Substitutions in a minibinder against ribosomal protein uS8

The target was bacterial small ribosomal subunit protein uS8: MNFMDSISNMIIMLKNASLAGKESISFPSSKIKNAIAECLKKEGYVGQVSKKVKKGFPVLEIELVYTDKTPKITEVERISKQSRRVYFKMKDIHSIRNGSGLLVLSTPKGILSGKEARKEQVGGEALFKLW

The starting minibinder was: SNEKYIKKIEFLIKKLAKKLTPEQRFLLEKVRKIVRDAKKGNIPTIAEAKDLYEELMKELQDNVDAQQIAMFIGEVIEQMIEAN

Computed backbone of the complex, before any changes:
Amino acid sequence: MNFMDSISNMIIMLKNASLAGKESISFPSSKIKNAIAECLKKEGYVGQVSKKVKKGFPVLEIELVYTDKTPKITEVERISKQSRRVYFKMKDIHSIRNGSGLLVLSTPKGILSGKEARKEQVGGEALFKLW
Amino acid sequence: SNEKYIKKIEFLIKKLAKKLTPEQRFLLEKVRKIVRDAKKGNIPTIAEAKDLYEELMKELQDNVDAQQIAMFIGEVIEQMIEAN
Repeated sequence: MNFMDSISNMIIMLKNASLAGKESISFPSSKIKNAIAECLKKEGYVGQVSKKVKKGFPVLEIELVYTDKTPKITEVERISKQSRRVYFKMKDIHSIRNGSGLLVLSTPKGILSGKEARKEQVGGEALFKLW
Repeated sequence: SNEKYIKKIEFLIKKLAKKLTPEQRFLLEKVRKIVRDAKKGNIPTIAEAKDLYEELMKELQDNVDAQQIAMFIGEVIEQMIEAN
């Protein structure tokens, strides 16, 4: 059983490290974190994503992205929590993407952005937003 | 059995000590207590591990380098709990 909300930890650290101006940040690696990182890379919110083992620790290393010294990630919002899961149908995903930023979902087809989920015609658990 | 987890936590404690401010150093003894108890065969409960982890992340919120190490410490403690 996992007593930590590892997704919340990951996105908070991405925000905090970006605001601190770090070049990269590392997390304990896991399948879901790796999939999230690849989704963020595909959408341009992070740079290189590397999986390594350092001194017996599986490590996920993520390069952070800046434009004119402004971090790409400035805010994060956890949507679905262990205490209350939140699921969106495909039509509901469109209404959420009405603004800027990125919605990330867990779907039967994997970890997808809101745009990808619509293209794949799937709904899923809304994990978080960031911008 | 638990020796590999204890060694990993001890290594991470050394790394954490290098990143903590003087005001944050009290956190080291809390993590060291986990190690001492585990050496005696007393593995933390899920509630105890969660409370420690939440305190680490709260007290380290302005210290990204230390927060990274704390996440690894939490991972190893969780693995140790799952193994027992």

All structures and binding outcomes here came from computation, not from experiment.

The first variant, E78Q, changed a glutamate on the binder's helix 4 that lay against target Asn2 and Phe3 and hydrogen-bonded to the Phe3 backbone. Predicted affinity rose, and this variant became the parent. Glutamine kept those contacts and added a hydrogen bond to the backbone of target Met1, while binder Ile46 reached Met1 and binder Ile77 and Ile81 met Phe3. Either the closer packing or the removal of negative charge could have helped.

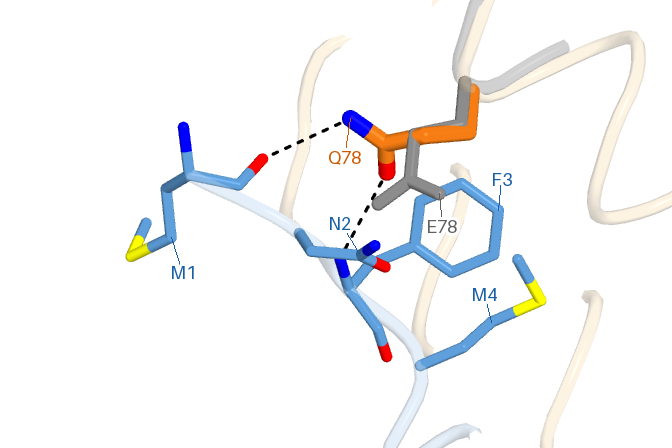
E78Q beside target Met1, Asn2, Phe3 and Met4, with the old side chain gray, the new one orange and target residues blue. Each close-up shows one of several predicted models, with close polar atoms joined by dashes; a bond that most other predictions lack is treated as absent in the text.

On helix 3, I46W replaced the isoleucine that now touched target Met1. Predicted affinity fell, so Ile46 stayed. Tryptophan spread across target Met1, Asn2 and Phe3, but binder Gln78 lost its bond to Met1, binder Ile77 left Phe3, and binder Met71 left target Pro28. The bulky ring seemed to gain its contacts at the expense of others.

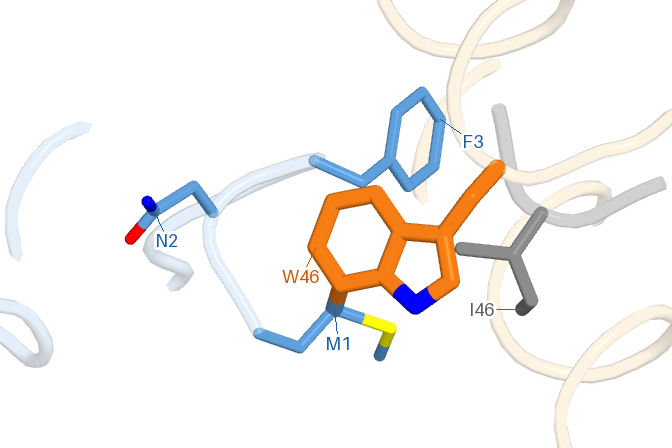
I46W with target Met1, Asn2 and Phe3.

Q78K exchanged the glutamine that bonded to the backbone of target Met1 and Phe3 and rested on Asn2 and Phe3. This raised predicted affinity, and Lys78 was carried forward. Lysine kept only the packing and backbone bond with Phe3. Binder Met57 took over from Ile46 against target Met1, while binder Tyr53 and Met71 lost touch with target Met4 and Pro28, respectively. The contacts did not explain the gain, though a preference for positive charge here might.

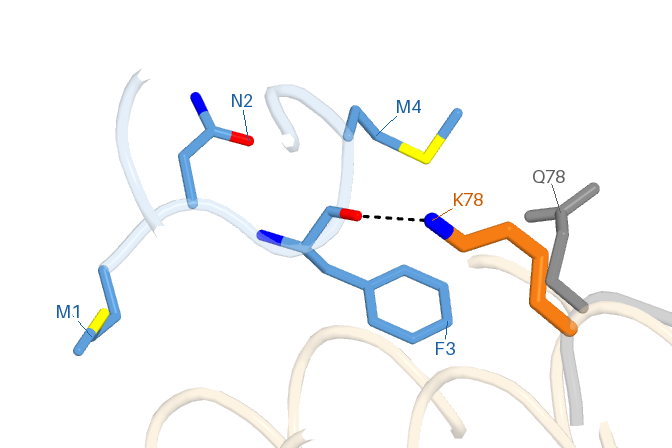
Q78K with target Met1 through Met4.

In helix 4, Q68E altered a glutamine that sat against target Ile25 and Ser26 and hydrogen-bonded to the Ser26 backbone. Predicted affinity rose, making this the new parent. Glutamate retained the Ile25 contact and the backbone bond and formed a salt bridge with target Lys22. That charge pairing, from a side chain of nearly the same shape, probably outweighed the loss of binder Tyr53's hydrogen bond to target Asn9 and binder Phe72's contact with target Phe57.

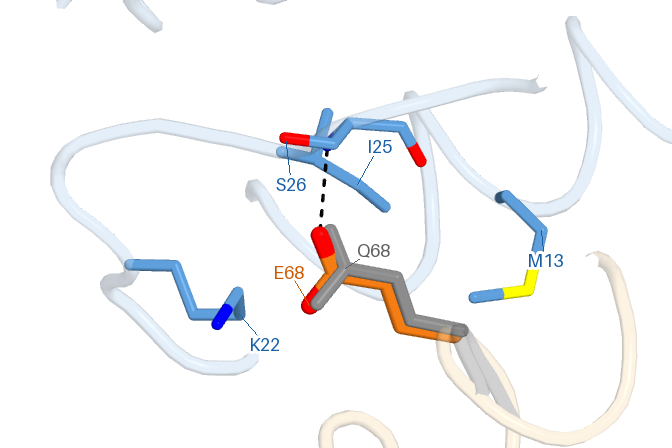
Q68E among target Met13, Lys22, Ile25 and Ser26.

A turn earlier in that helix, V64P replaced a valine nestled against target Asn16, Ala17, Ala20 and Lys22. Predicted affinity dropped, and the parent was kept. Proline only grazed target Met13, Ala20 and Lys22, and binder Gln67 lost a hydrogen bond to target Asn16. The constrained ring probably could not fill the space as valine had.

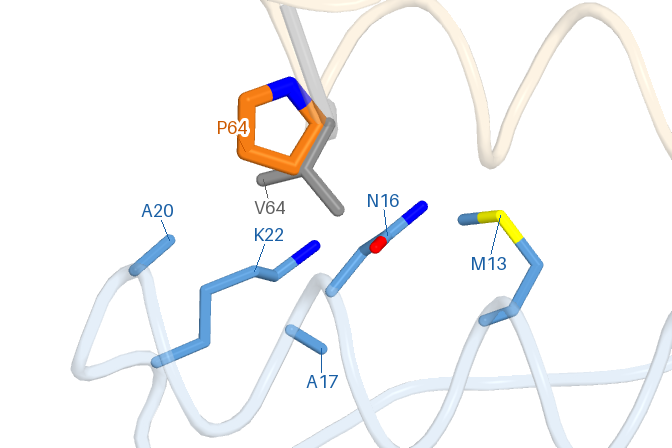
V64P facing target Met13, Asn16, Ala17, Ala20 and Lys22.

E68P removed the glutamate that paired with target Lys22, touched Ile25 and bonded to the Ser26 backbone. Predicted affinity fell steeply. Proline kept only the Ile25 contact, and new packing of binder Ile46 on target Phe3 and binder Met71 on target Asn9 did not compensate. Besides giving up the polar interactions, proline may have strained the helix, since it lacks a backbone amide hydrogen.

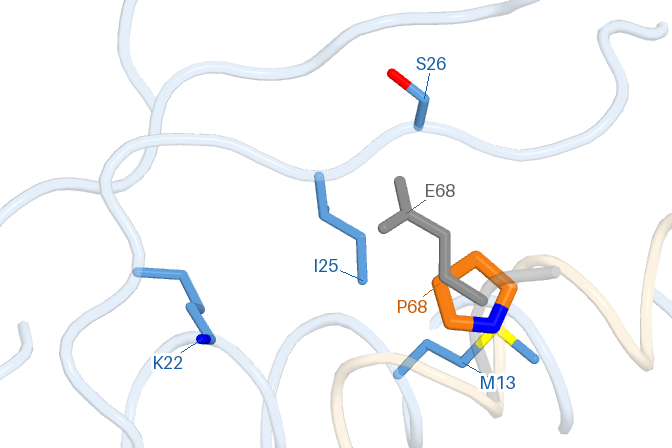
E68P with target Met13, Lys22, Ile25 and Ser26.

D65Y put tyrosine in place of the helix 4 aspartate that also formed a salt bridge with target Lys22. The result was a large fall in predicted affinity. The variant could not be placed reliably on the target, so its contacts were unknown. Losing the charge pair and adding bulk were both plausible causes.

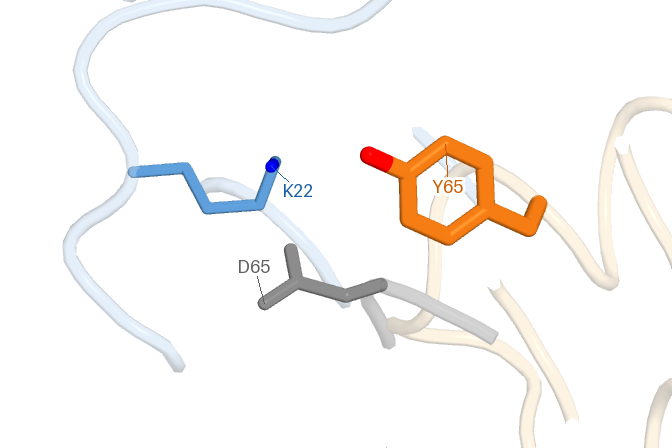
D65Y near target Lys22, with the variant laid onto the parent's pose.

With E68M, methionine replaced the glutamate that engaged target Lys22, Ile25 and Ser26. Predicted affinity declined, and Glu68 stayed. Methionine lay against Ile25 and Ser26 without the salt bridge or backbone bond, although binder Tyr53 regained its hydrogen bond to target Asn9. Because methionine suits a helix well, this suggested that the polar interactions mattered in themselves.

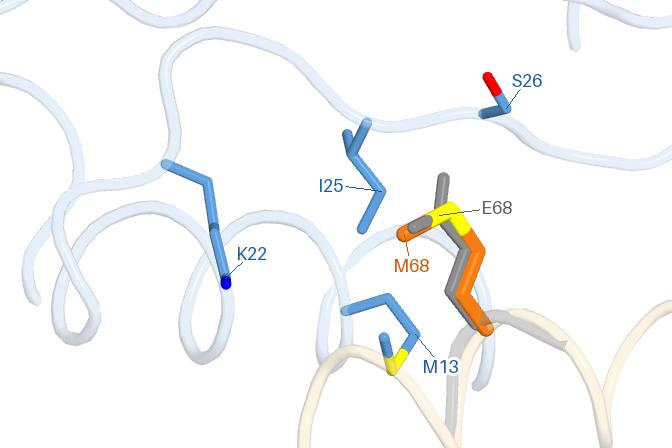
E68M beside target Met13, Lys22, Ile25 and Ser26.

K78E restored the starting residue where lysine touched target Phe3 and bonded to its backbone. Relative to the parent, predicted affinity fell. Glutamate still touched Phe3 and bonded to the backbone of both Asn2 and Phe3. Binder Ile46 and Tyr53 gained interactions, while binder Met57 left target Met1 and binder Gln67 lost its bond to target Asn16. Together with the earlier variants here, this pointed to charge as more important than added hydrogen bonding, though no salt bridge partner for lysine appeared.

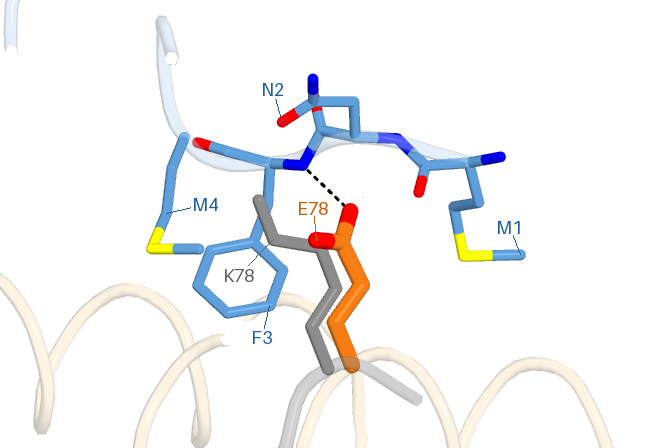
K78E with target Met1 through Met4.

F72L changed the helix 4 phenylalanine that lay across target Ser26, Phe27, Pro28 and Val59. Predicted affinity dropped sharply, and no dependable arrangement of the complex emerged. Leucine is also hydrophobic, so the site presumably needed the reach and flat face of the ring.

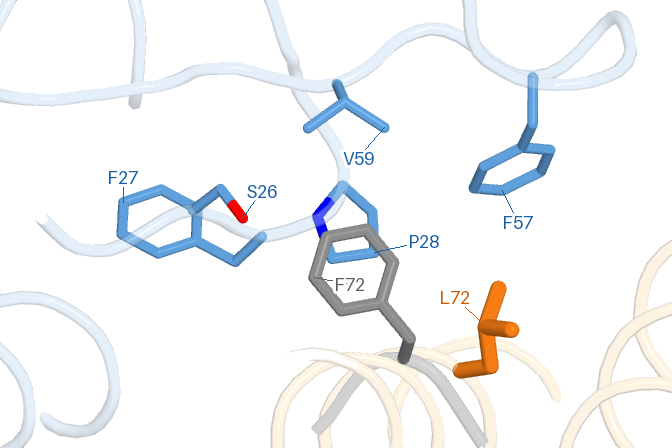
F72L with target Ser26, Phe27, Pro28, Phe57 and Val59.

Back on helix 3, K50F replaced a lysine that leaned on target Phe3. This lowered predicted affinity, leaving the parent as it was. The new ring touched the same Phe3 and nothing further, so the contacts offered no explanation.

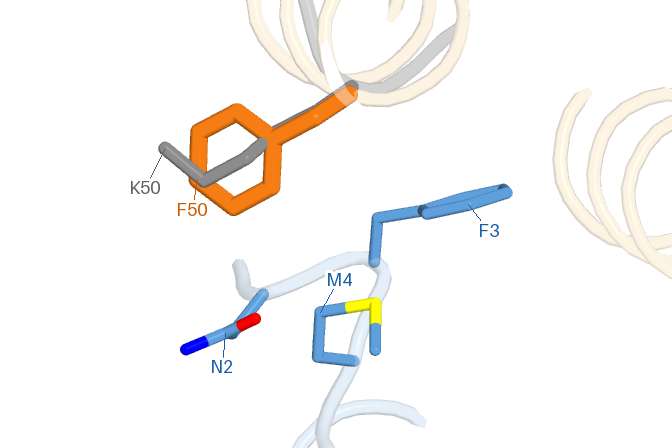
K50F near target Asn2, Phe3 and Met4.

E75F swapped out a helix 4 glutamate resting against target Pro28. Predicted affinity was essentially unchanged, and the substitution was not carried forward. Phenylalanine likewise met only Pro28. Aromatic rings often stack well on proline, but here that apparently offered no net advantage.

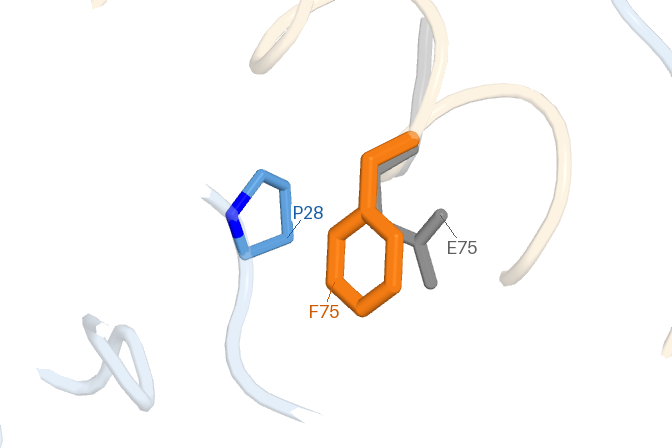
E75F beside target Pro28.

Y53V shortened the helix 3 tyrosine that spanned target Phe3 and Asn9. A fall in predicted affinity followed. Valine held on to Phe3 but no longer met Asn9, probably because it was too short.

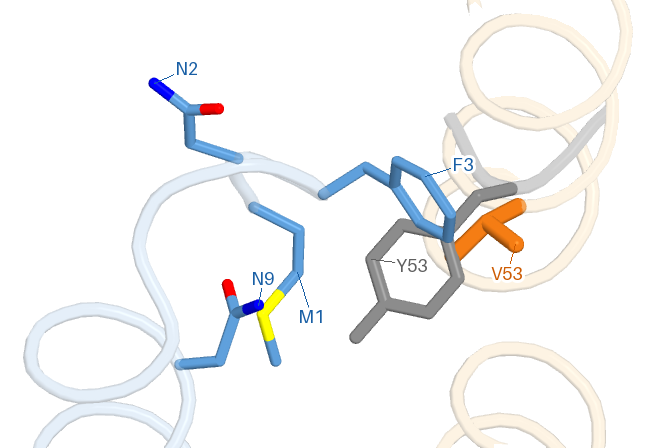
Y53V with target Met1, Asn2, Phe3 and Asn9.

F72K put lysine where the ring covered target Ser26, Phe27, Pro28 and Val59. Predicted affinity fell far below the parent's. Lysine touched Ser26 and Pro28 and hydrogen-bonded to Ser26, but missed Phe27 and Val59. Elsewhere, binder Leu12 left target Phe57 and binder Lys78 lost its backbone bond to target Phe3. New polar interactions, including a salt bridge from binder Glu75 to target Lys33, seemed a poor exchange for buried aromatic surface.

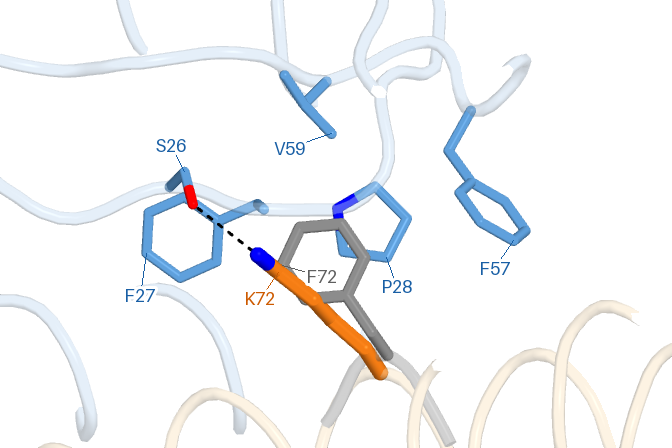
F72K among target Ser26, Phe27, Pro28, Phe57 and Val59.

On helix 1, L12F enlarged a leucine that touched target Phe57. Predicted affinity held about level, and Leu12 stayed. The new phenylalanine made no consistent contact with the target, but binder Phe72 picked up Phe57, perhaps offsetting the loss.

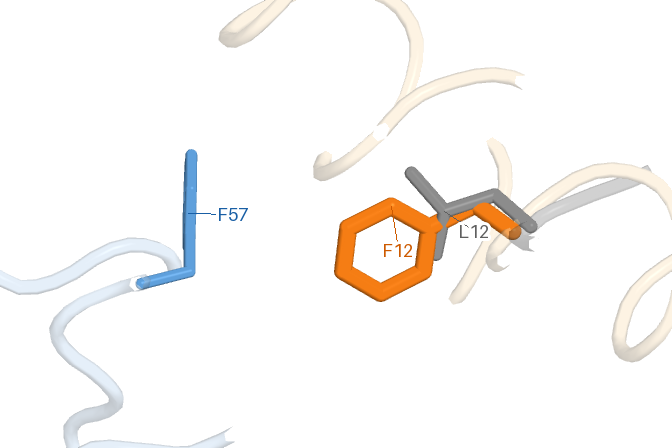
L12F near target Phe57.

Next door, F11Y added a hydroxyl to the ring lying against target Lys55 and Phe57. There was little change in predicted affinity, and the parent was retained. Tyrosine made the same contacts, suggesting that the ring did the work and the hydroxyl was merely tolerated.

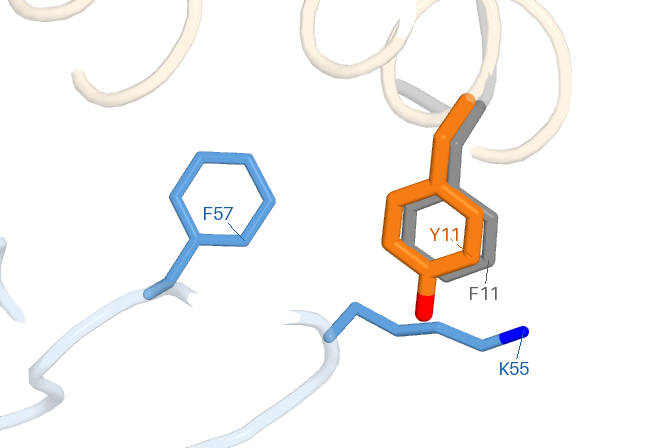
F11Y with target Lys55 and Phe57.

Y53L placed leucine where tyrosine contacted target Phe3 and Asn9. Predicted affinity went down. Leucine touched only Phe3, and binder Lys78 lost its hydrogen bond to that residue's backbone. As with valine, a shorter aliphatic side chain seemed unable to bridge across to Asn9.

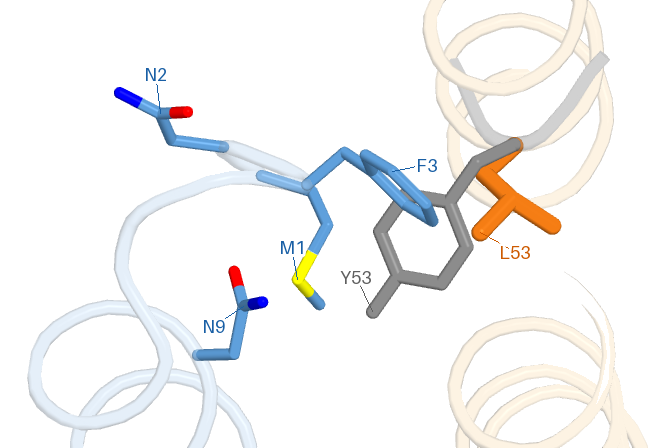
Y53L beside target Met1, Asn2, Phe3 and Asn9.

F72V substituted valine for the ring seated on target Ser26, Phe27, Pro28 and Val59. The fall in predicted affinity was large. Valine reached only Pro28, and binder Leu12 lost target Phe57. A hydrogen bond from binder Tyr53 to target Asn9 and a salt bridge from binder Glu75 to target Lys33 did not rescue it, most likely because much of the hydrophobic patch was left uncovered.

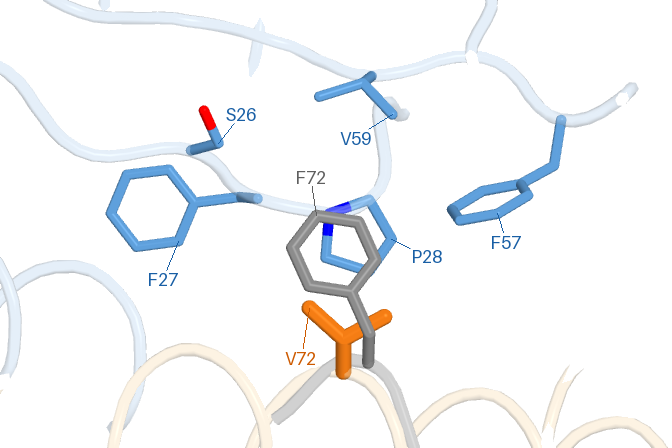
F72V with target Ser26, Phe27, Pro28, Phe57 and Val59.

The best design overall carried Q68E+E78K, with position 78 reached by way of glutamine. Its predicted affinity was far above that of the start, and its interface was modelled with confidence.

Its sequence was: SNEKYIKKIEFLIKKLAKKLTPEQRFLLEKVRKIVRDAKKGNIPTIAEAKDLYEELMKELQDNVDAQEIAMFIGEVIKQMIEAN

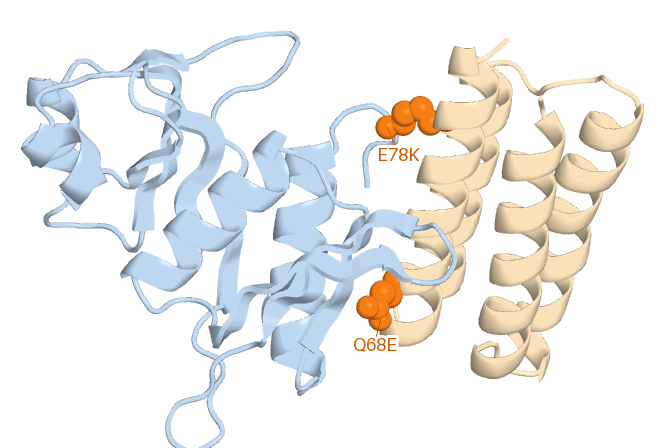
The whole final complex, with the target pale blue, the binder pale orange and the Q68E+E78K side chains as orange spheres.

Taken together, the predictions favored a binder that met uS8 mainly through helix 4, with Phe72 covering target Ser26, Phe27, Pro28 and Val59. They favored acidic residues at binder positions 65 and 68 to pair with target Lys22, with Glu68 also bonding to the Ser26 backbone, and valine at position 64 against the target's helix. Around target Phe3, they preferred lysine over glutamine over glutamate at binder position 78, and a tyrosine at 53 long enough to reach target Asn9. Binder positions 11, 12 and 75 each accepted the aromatic replacement tried, without gain.

The changes to avoid, on these predictions, were aliphatic or charged replacements for binder Phe72, proline at 64 or 68, loss of either acid facing target Lys22, shorter aliphatic residues at 53, and added aromatic bulk at 46 or 50.